Redesigning an antibody Fv against a HicA family toxin

The target is a HicA family toxin from a type II toxin-antitoxin system of Phreatobacter sp.

Target sequence: MGRAAKLMAAARSGSSLSFRDFEALLAACGFRLRATSGSHRLWKHEGSGVKLSVQSDGKDAKRYQIRQFLAIVDTHDLTLDER

Starting Fv: VH: EVQLVQSGAEVKKPGASVKVSCKASGYTFINYAFYWVRQAPGQGLEWIGEIIVYTGYTNFNEKFKSRATLTVDTSTSTAYLELSSLRSEDTAVYYCARQSYQYYWGQGTLVTVSS VL: DIQMTQSPSSLSASVGDRVTITCKASQNVNNDLAWFQQKPGKAPKGLIRSVSLLASGVPSRFSGSGSGTDFTLTISSLQPEDFATYYCQQDGIARMTFGQGTKVEIK

Modelled complex:
């Protein structure tokens, strides 16, 4: 199981992710960072055009934003790029 | 079937405000961003801004940031653009649009600003 | 902000001609480059997303190519219904930006 798959499993289990790991998971799902404004970072999924704004909570990702990400993954059947 | 239906044409005087609606159907409204684009007569397409429905986050073209407000009403599946302090150069067709693998556009709303 | 520059501004061509429109970005747009067709009095219609991916229902005579900052829309055999204005658009970084448009006229 690659790093991206481990991060996805952690996200689905409700575990905390570091903000760095959460953004790595976004990238592995085909999102690219599009813009920043203050502490907000706007990501866009290249294939679908779907967008998600994220913001750190200290070193950790905000848990509701991880849940928003998972909902988007499930709604659009997004897949991991294990490379 | 995805549809975006906009409110009707508006005639306004300089200094007034206008609020254009964009009612969405045929998909789960909360999962998508909306874009607003305008086109003045004989001119190209100009991006106004976007709203991420799920989070409420907005991003604007700096030209409009002080005068534009983007909102959504999830109970009616409707997005809104409000533009204040109207000037004659704001005369344009205003479009709402959405992207998910394909592009969906509203039919456009003509806003005319004249004294 | 990103500038998107299309060439040419307008062109005239005959039915059956191969038409090429270019779009140059002022910086890399992460391949988030789309092409739109707009006919007079109508909303824009998406033709291509992600540089080269054809939208559903768009005829195969349309194709897109390029990378980085240089992108091309090609119509392999121009048809009468292809009279329109074409816009490139980036949404890969900063703020969404459109090119100024290319008007295609058919003789």
């Amino acid at each position: 199981m690659g790093r991206a798959a481990k991060l996805m499993a952690a996200a689905r289990s409700g575990s905390s992710l570091s903000f760095r790991d959460f953004e790595a998971l976004l990238a592995a799902c085909g999102f690219r960072l599009r813009a920043t404004s203050g502490s907000h970072r706007l990501w866009k999924h290249e294939g679908s055009g779907v967008k998600l704004s994220v913001q750190s909570d200290g070193k950790d990702a905000k848990r509701y934003q991880i849940r928003q990400f998972l909902a988007i993954v499930d709604t659009h059947d997004l897949t991991l790029d294990e490379r | 079937e995805v549809q975006l239906v906009q409110s009707g044409a508006e005639v306004k005087k300089p200094g007034a405000s206008v609020k254009v609606s964009c009612k969405a159907s045929g998909y789960t409204f909360i999962n998508y961003a909306f874009y607003w684009v305008r086109q003045a007569p004989g001119q190209g397409l100009e991006w106004i801004g976007e709203i991420i429905v799920y989070t409420g986050y907005t991003n604007f073209n700096e030209k409009f940031k002080s005068r534009a407000t983007l909102t959504v009403d999830t109970s009616t599946s409707t997005a809104y653009l409000e533009l204040s302090s109207l000037r004659s150069e704001d005369t344009a067709v205003y479009y709402c649009a959405r992207q998910s693998y394909q592009y969906y556009w509203g039919q456009g709303t003509l806003v005319t600003v004249s004294s | 902000d990103i500038q998107m520059t299309q060439s040419p501004s307008s062109l005239s061509a005959s039915v059956g001609d191969r038409v090429t429109i270019t779009c140059k970005a002022s910086q890399n747009v992460n391949n988030d480059l789309a092409w739109f067709q707009q006919k007079p009095g109508k909303a824009p219609k998406g033709l291509i997303r992600s540089v080269s991916l054809l939208a559903s229902g768009v005829p195969s005579r349309f194709s897109g190519s390029g990378s980085g900052t240089d992108f091309t829309l090609t119509i392999s055999s121009l048809q009468p219904e292809d009279f329109a204005t074409y816009y490139c658009q980036q949404d890969g970084i900063a703020r969404m930006t459109f090119g100024q448009g290319t008007k295609v006229e058919i003789k």

The site includes a strand surface bearing the basic Arg34, Lys44 and Lys51 alongside His40, Leu42, Val50 and Ser53. A loop carries Glu46 to Ser48, and a helical stretch runs from Tyr64 to His76. Antibody residues are marked VH or VL and numbered sequentially along each chain, while unmarked residues belong to the target.

All structures and effects here are computed, and none has been confirmed by experiment. Each design is compared with the parent sequence, meaning the best one so far.

Consider VH Y57H with VL D91Y. VH Tyr57 rests against His40 and Ser53, while VL Asp91 forms salt bridges with Arg34, Lys44 and Lys51. Predicted affinity falls sharply, and no reliable binding pose emerges. Removing a carboxylate from this basic cluster is a plausible cause, though the histidine may contribute.

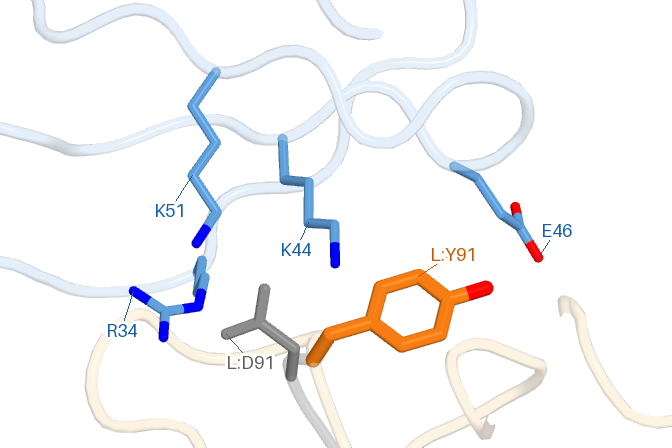
VL D91Y laid onto the parent's pose near Arg34, Lys44, Glu46 and Lys51, with the old side chain gray, the new one orange and target residues blue. Only one of the repeated predictions is pictured each time, with dashes for its possible hydrogen bonds; the text goes by what most predictions agree on, which may be fewer bonds.

The next design pairs VH S100K, at a serine that only grazes Ser48 and His76, with VL D91E, at the same salt-bridging aspartate. Per the model, the pair probably impairs recognition. VH Lys100 lies against His76. VL Glu91 still pairs with Lys44 and Lys51, but it and VH Glu50 lose their salt bridges to Arg34, which gains one with VL Asp32. The longer acid may fit less well, or the added lysine may be unwelcome near a basic surface.

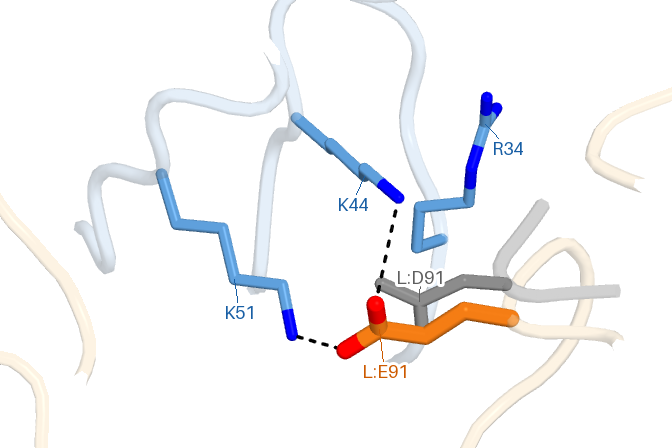
VL D91E with Arg34, Lys44 and Lys51.

VH Ile52 packs against Leu42 and Lys51, VH Gln99 hydrogen-bonds to Lys44, and VL Asn30 touches Arg32. If VH I52S/Q99T and VL N30W are applied, binding is expected to drop steeply. The model cannot place this Fv with confidence. Serine would give up nonpolar contact with Leu42, but any of the substitutions could be responsible.

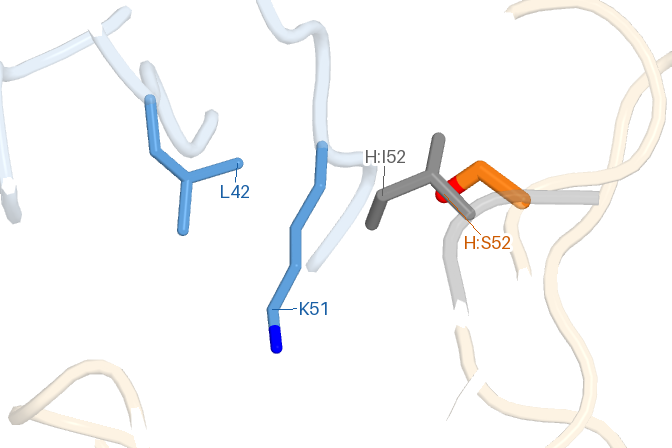
VH I52S with Leu42 and Lys51.

VL I93Y/A94Q replaces an isoleucine that brushes Arg34 and an alanine whose backbone hydrogen-bonds to it. The pair likely leaves complex formation unaffected. VL Tyr93 stays peripheral and VL Gln94 keeps the same bonds, as one might expect of contacts made by the main chain.

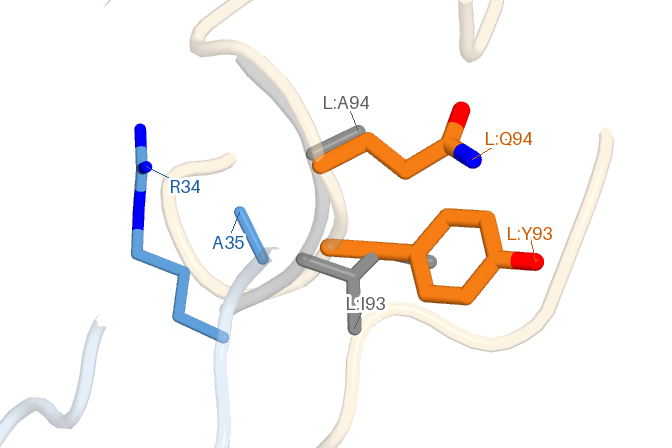
VL I93Y/A94Q with Arg34 and Ala35.

Now take VH I52L/Y101Q, which alters the isoleucine over Leu42 and Lys51 and a tyrosine lying against Gly47 and Ser48. Computed affinity is neither raised nor lowered. VH Leu52 keeps its packing and extends it to Leu52 and Ser53 of the target, while VH Gln101 makes only glancing contact. Either both substitutions are tolerated or a gain offsets a loss.

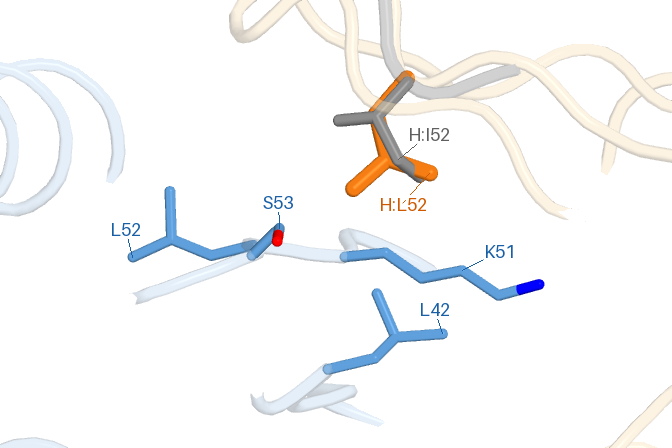
VH I52L with the target's Leu42, Lys51, Leu52 and Ser53.

VH Y54F removes the hydroxyl from a ring resting on Gln68, and VL D91T replaces the acid facing the basic cluster. According to the model, recognition is probably severely impaired, and no dependable pose remains. Since the change at VH 54 is small, the missing charge at VL 91 is the stronger suspect.

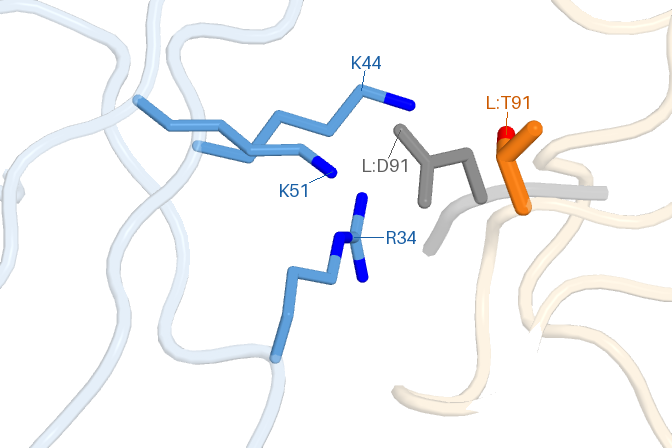
VL D91T with Arg34, Lys44 and Lys51.

VH Y57F/S100A removes hydroxyls from the tyrosine on His40 and Ser53 and from the serine near Ser48 and His76. With these applied, predicted binding goes up. VH Phe57 adds contact with Ser37 and Leu42, and VH Ala100 settles against Val50. Neighboring VH Tyr101 now reaches Val50 and hydrogen-bonds to His76. Less polar side chains seem to suit these partly hydrophobic patches, though their shares cannot be separated. This design becomes the parent sequence.

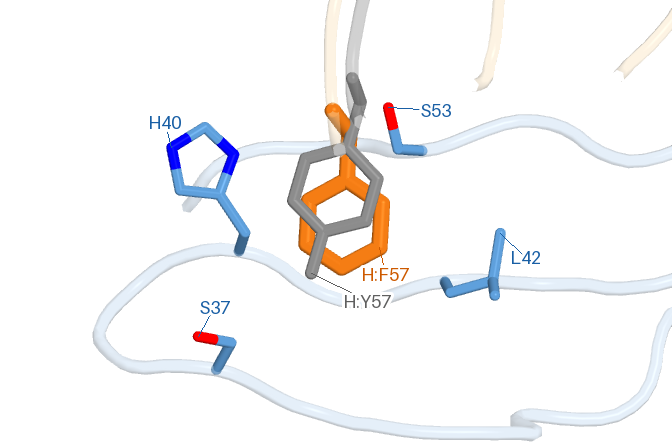
VH Y57F with Ser37, His40, Leu42 and Ser53.

VH F34I changes a residue with no consistent target contact, and VL G92F changes a glycine at the fringe of Arg34. Together they likely favor complex formation. VL Phe92 packs on Arg34 and hydrogen-bonds to it through the backbone, although VH Glu50 loses its salt bridge there. An aromatic ring is a natural partner for arginine, but VH Ile34, still out of contact, could help indirectly. Both are carried forward.

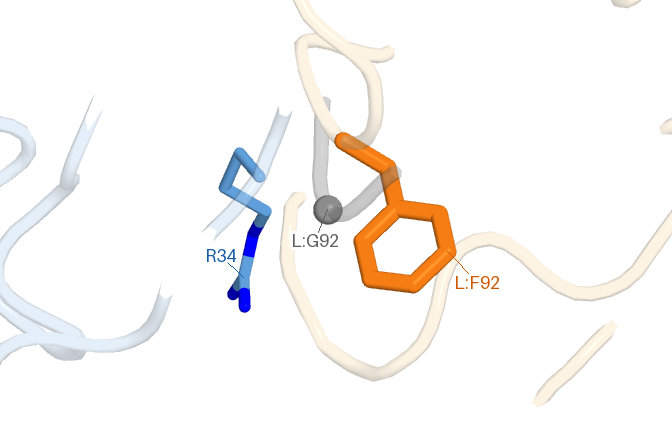
VL G92F with Arg34.

Consider VH I52F/Q99G/Y103V. The isoleucine now covers Leu42, Lys51 and Ser53, the glutamine skims Ser48 and Gly49, and the tyrosine makes no lasting contact. Predicted affinity is lowered. VH Phe52 preserves the packing and the other new residues stay clear of the target, yet VH Tyr101 loses Val50 and VL Asp32 comes close to the like-charged Glu46. The smaller side chains may support the CDR-H3 loop less well.

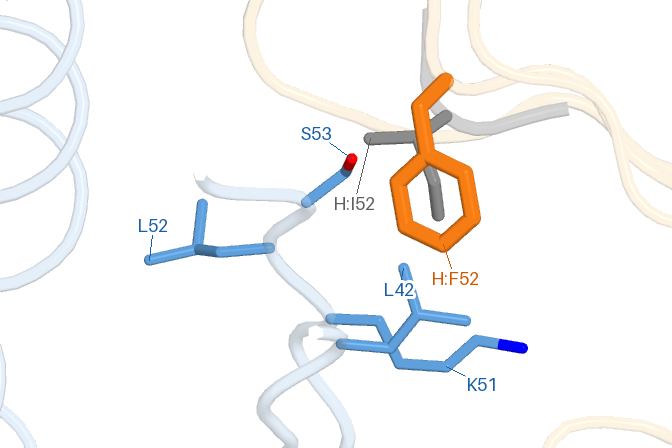
VH I52F with the target's Leu42, Lys51, Leu52 and Ser53.

VH Y35F/F57R involves a tyrosine that hydrogen-bonds to and packs on Lys51, and the phenylalanine over Ser37, His40 and Ser53. In the model, recognition probably suffers greatly. VH Phe35 loses hold of Lys51. VH Arg57 hydrogen-bonds to Ser37 and still touches His40 and Ser53, but brings positive charge toward an already basic face. The lost bond, the added charge or both could explain the drop.

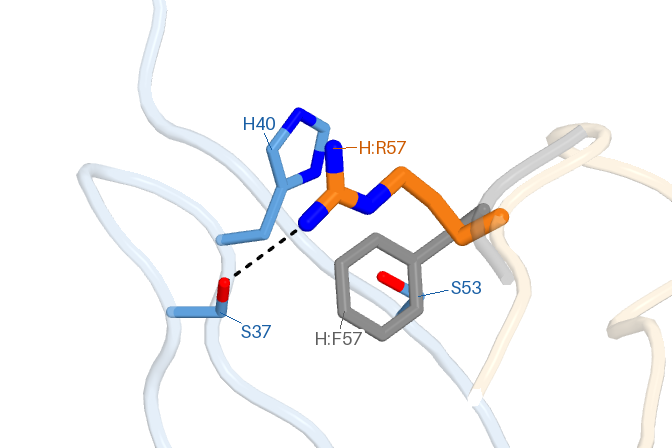
VH F57R with Ser37, His40 and Ser53.

VH I52F returns, over Leu42, Lys51 and Ser53, this time with VL I93T at the edge of Arg34. If both are made, binding is predicted to stay flat. VH Phe52 again keeps the packing, and VL Thr93 has no steady contact. The ring appears acceptable, which points to VH Q99G/Y103V as the likelier source of the earlier loss.

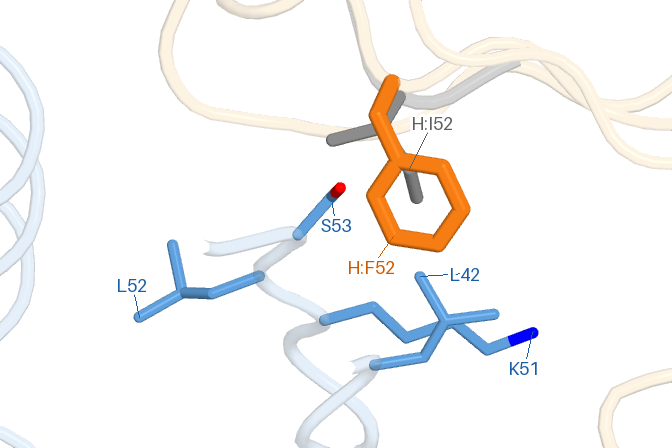
VH I52F, from the design with VL I93T, beside the target's Leu42, Lys51, Leu52 and Ser53.

VH F57Y restores the hydroxyl near Ser37, His40 and Ser53, while VL D32N neutralizes an aspartate paired with Arg34 and Lys44. The combination likely disfavors complex formation. VH Tyr57 keeps the ring's contacts and adds Leu42, whereas VL Asn32 offers only hydrogen bonds, to Lys44 and Glu46. The lost salt bridges are the more evident cost, though the hydroxyl may matter too.

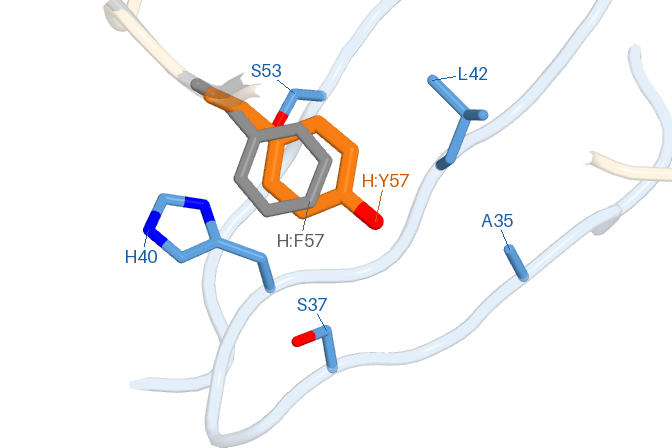
VH F57Y with Ala35, Ser37, His40, Leu42 and Ser53.

Next comes VH I52S/T55Q, at the isoleucine spanning Leu42, Lys51 and Ser53 and a threonine touching Ser53. Modelled affinity is greatly lowered. Neither new side chain makes more than fleeting contact, and VH Tyr54, between them, loses its packing on Gln68 and its hydrogen bond to the Tyr64 backbone. Both designs with VH Ser52 fare badly, suggesting that this position needs hydrophobic bulk.

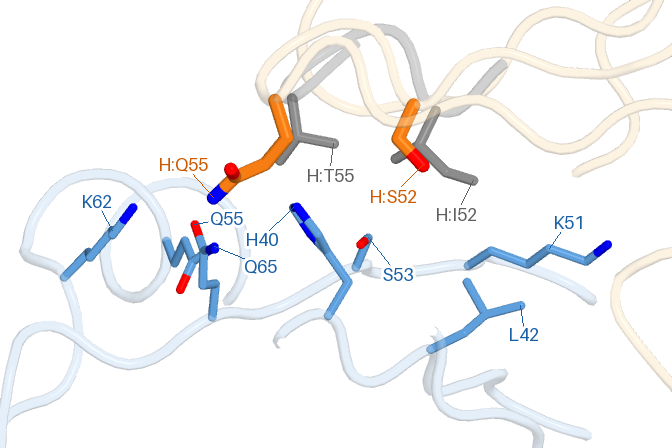
VH I52S/T55Q with the target's His40, Leu42, Lys51, Ser53, Gln55, Lys62 and Gln65.

Another design combines VH N31L/Y54G with VL V51I. VH Asn31 touches Ile72, VH Tyr54 leans on Tyr64 and Gln68, and VL Val51 has no regular contact. Per the model, these probably enhance recognition. VH Leu31 covers Ala71 and Ile72, a good nonpolar match. VH Gly54 gives up the ring's contacts but hydrogen-bonds to Gln68 through its backbone, perhaps letting the loop sit closer to the helix. VL Ile51 remains out of contact. No substitution can be credited alone, and all enter the parent sequence.

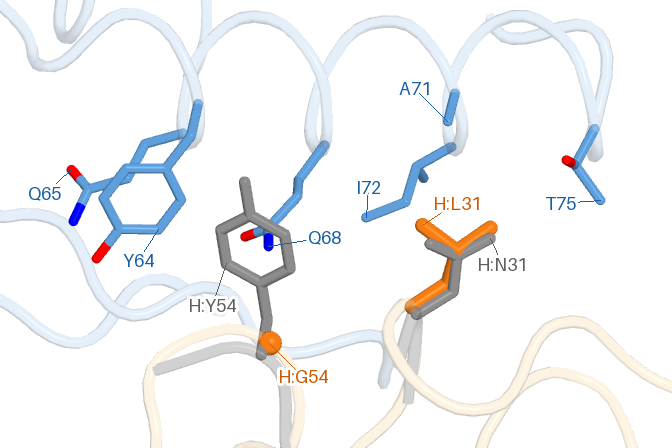
VH N31L/Y54G with Tyr64, Gln65, Gln68, Ala71, Ile72 and Thr75.

VH G54S alters that glycine at Gln68, and VL A94Y enlarges an alanine that now just brushes Ala35 and Leu42. With both in place, computed binding stays level. VH Ser54 packs on Gln68, and VL Tyr94 reaches widely across the strands, hydrogen-bonding to the backbone of Trp43 and Leu52. However, VH Ile52 loses Leu42 and Lys51, so the tyrosine may simply trade one set of contacts for another.

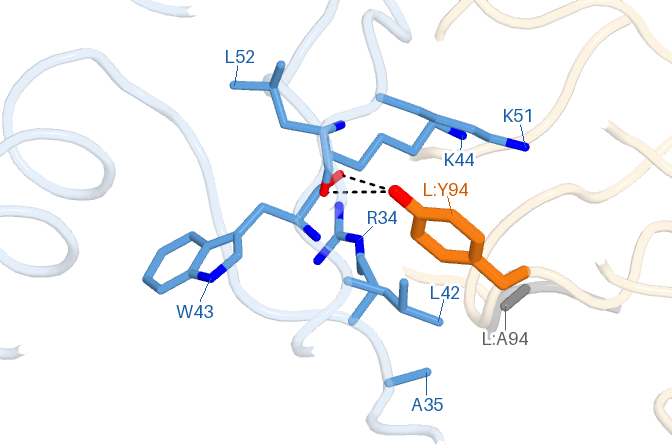
VL A94Y with Arg34, Ala35, Leu42, Trp43, Lys44, Lys51 and Leu52.

VH Y101N replaces the ring on Ser48, Val50 and His76, and VL D91W replaces the aspartate now bridging Lys44 and Lys51. This pair likely works against complex formation. VH Asn101 keeps its backbone bond to Ser48 and hydrogen-bonds to His76, but both it and VH Ala100 miss Val50. VL Trp91 packs on Lys44 and Gly49 without salt bridges. The new contacts apparently cannot make up for the lost charge pairing and nonpolar cover.

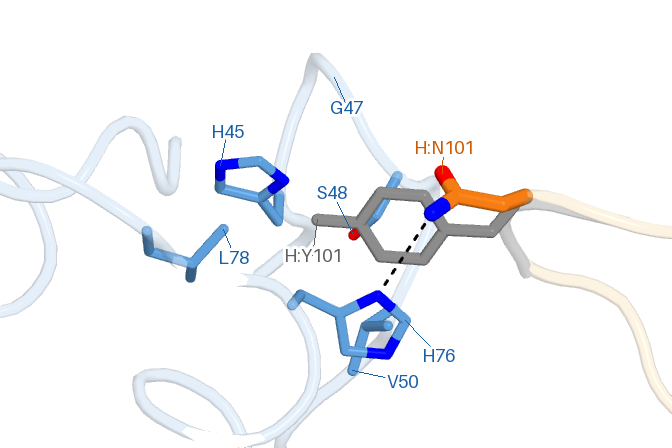
VH Y101N with His45, Gly47, Ser48, Val50, His76 and Leu78.

Consider VH T55N with VL F92N, at the threonine on Ser53 and the phenylalanine on Arg34. Predicted affinity is essentially unchanged. VH Asn55 gains hydrogen bonds to Ser53 and contact with Tyr64, while VL Asn92 keeps little contact with Arg34. The effects may cancel, or the ring may matter less than its contacts suggest.

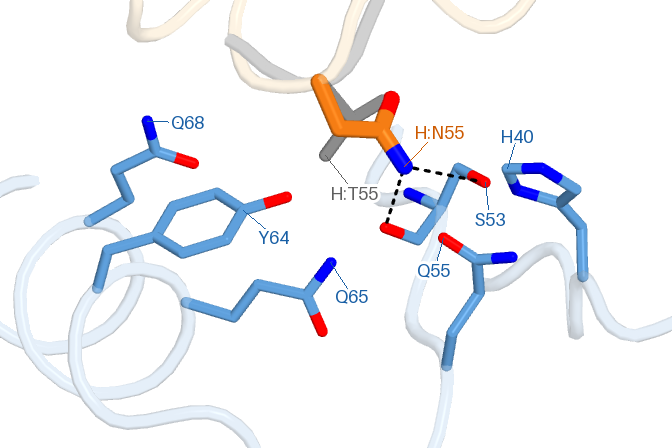
VH T55N with the target's His40, Ser53, Gln55, Tyr64, Gln65 and Gln68.

The best design overall carries VH N31L/F34I/Y54G/Y57F/S100A and VL V51I/G92F. It has a confidently modelled interface and is predicted to bind far better than the starting Fv.

Final Fv: VH: EVQLVQSGAEVKKPGASVKVSCKASGYTFILYAIYWVRQAPGQGLEWIGEIIVGTGFTNFNEKFKSRATLTVDTSTSTAYLELSSLRSEDTAVYYCARQAYQYYWGQGTLVTVSS VL: DIQMTQSPSSLSASVGDRVTITCKASQNVNNDLAWFQQKPGKAPKGLIRSISLLASGVPSRFSGSGSGTDFTLTISSLQPEDFATYYCQQDFIARMTFGQGTKVEIK

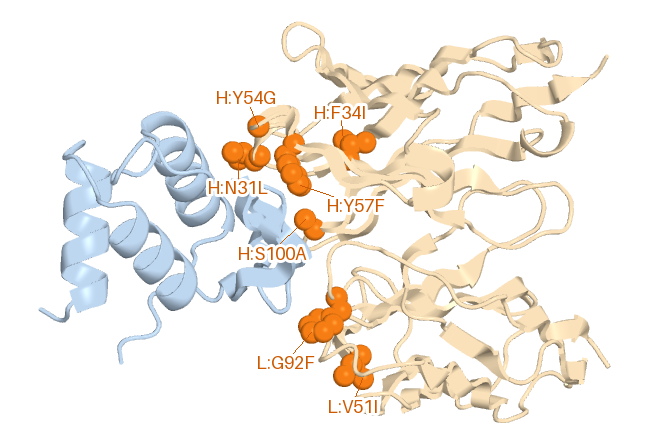
The whole final complex, with the target pale blue, the Fv pale orange and side chains that differ from the start as orange spheres.

Because substitutions came in groups, the lessons for individual positions are inferences. The predictions favor acidic side chains facing Arg34, Lys44 and Lys51, supplied by VL Asp32, VL Asp91 and VH Glu50. Every design that replaces VL Asp91 fares worse, even with glutamate. They also favor keeping VH Tyr35 beside Lys51.

Around this charged center, the model prefers nonpolar packing: isoleucine, leucine or phenylalanine at VH 52 over Leu42, phenylalanine at VH 57 on His40, alanine at VH 100 and tyrosine at VH 101 near Val50 and His76, and leucine at VH 31 against Ala71 and Ile72. A small residue suffices at VH 54. Phenylalanine at VL 92 suits Arg34 but may be replaceable, and VL 93 and 94 tolerate variety. The predictions argue against neutralizing the VL aspartates, shrinking VH 52 to serine, or adding positive charge at VH 57 or 100.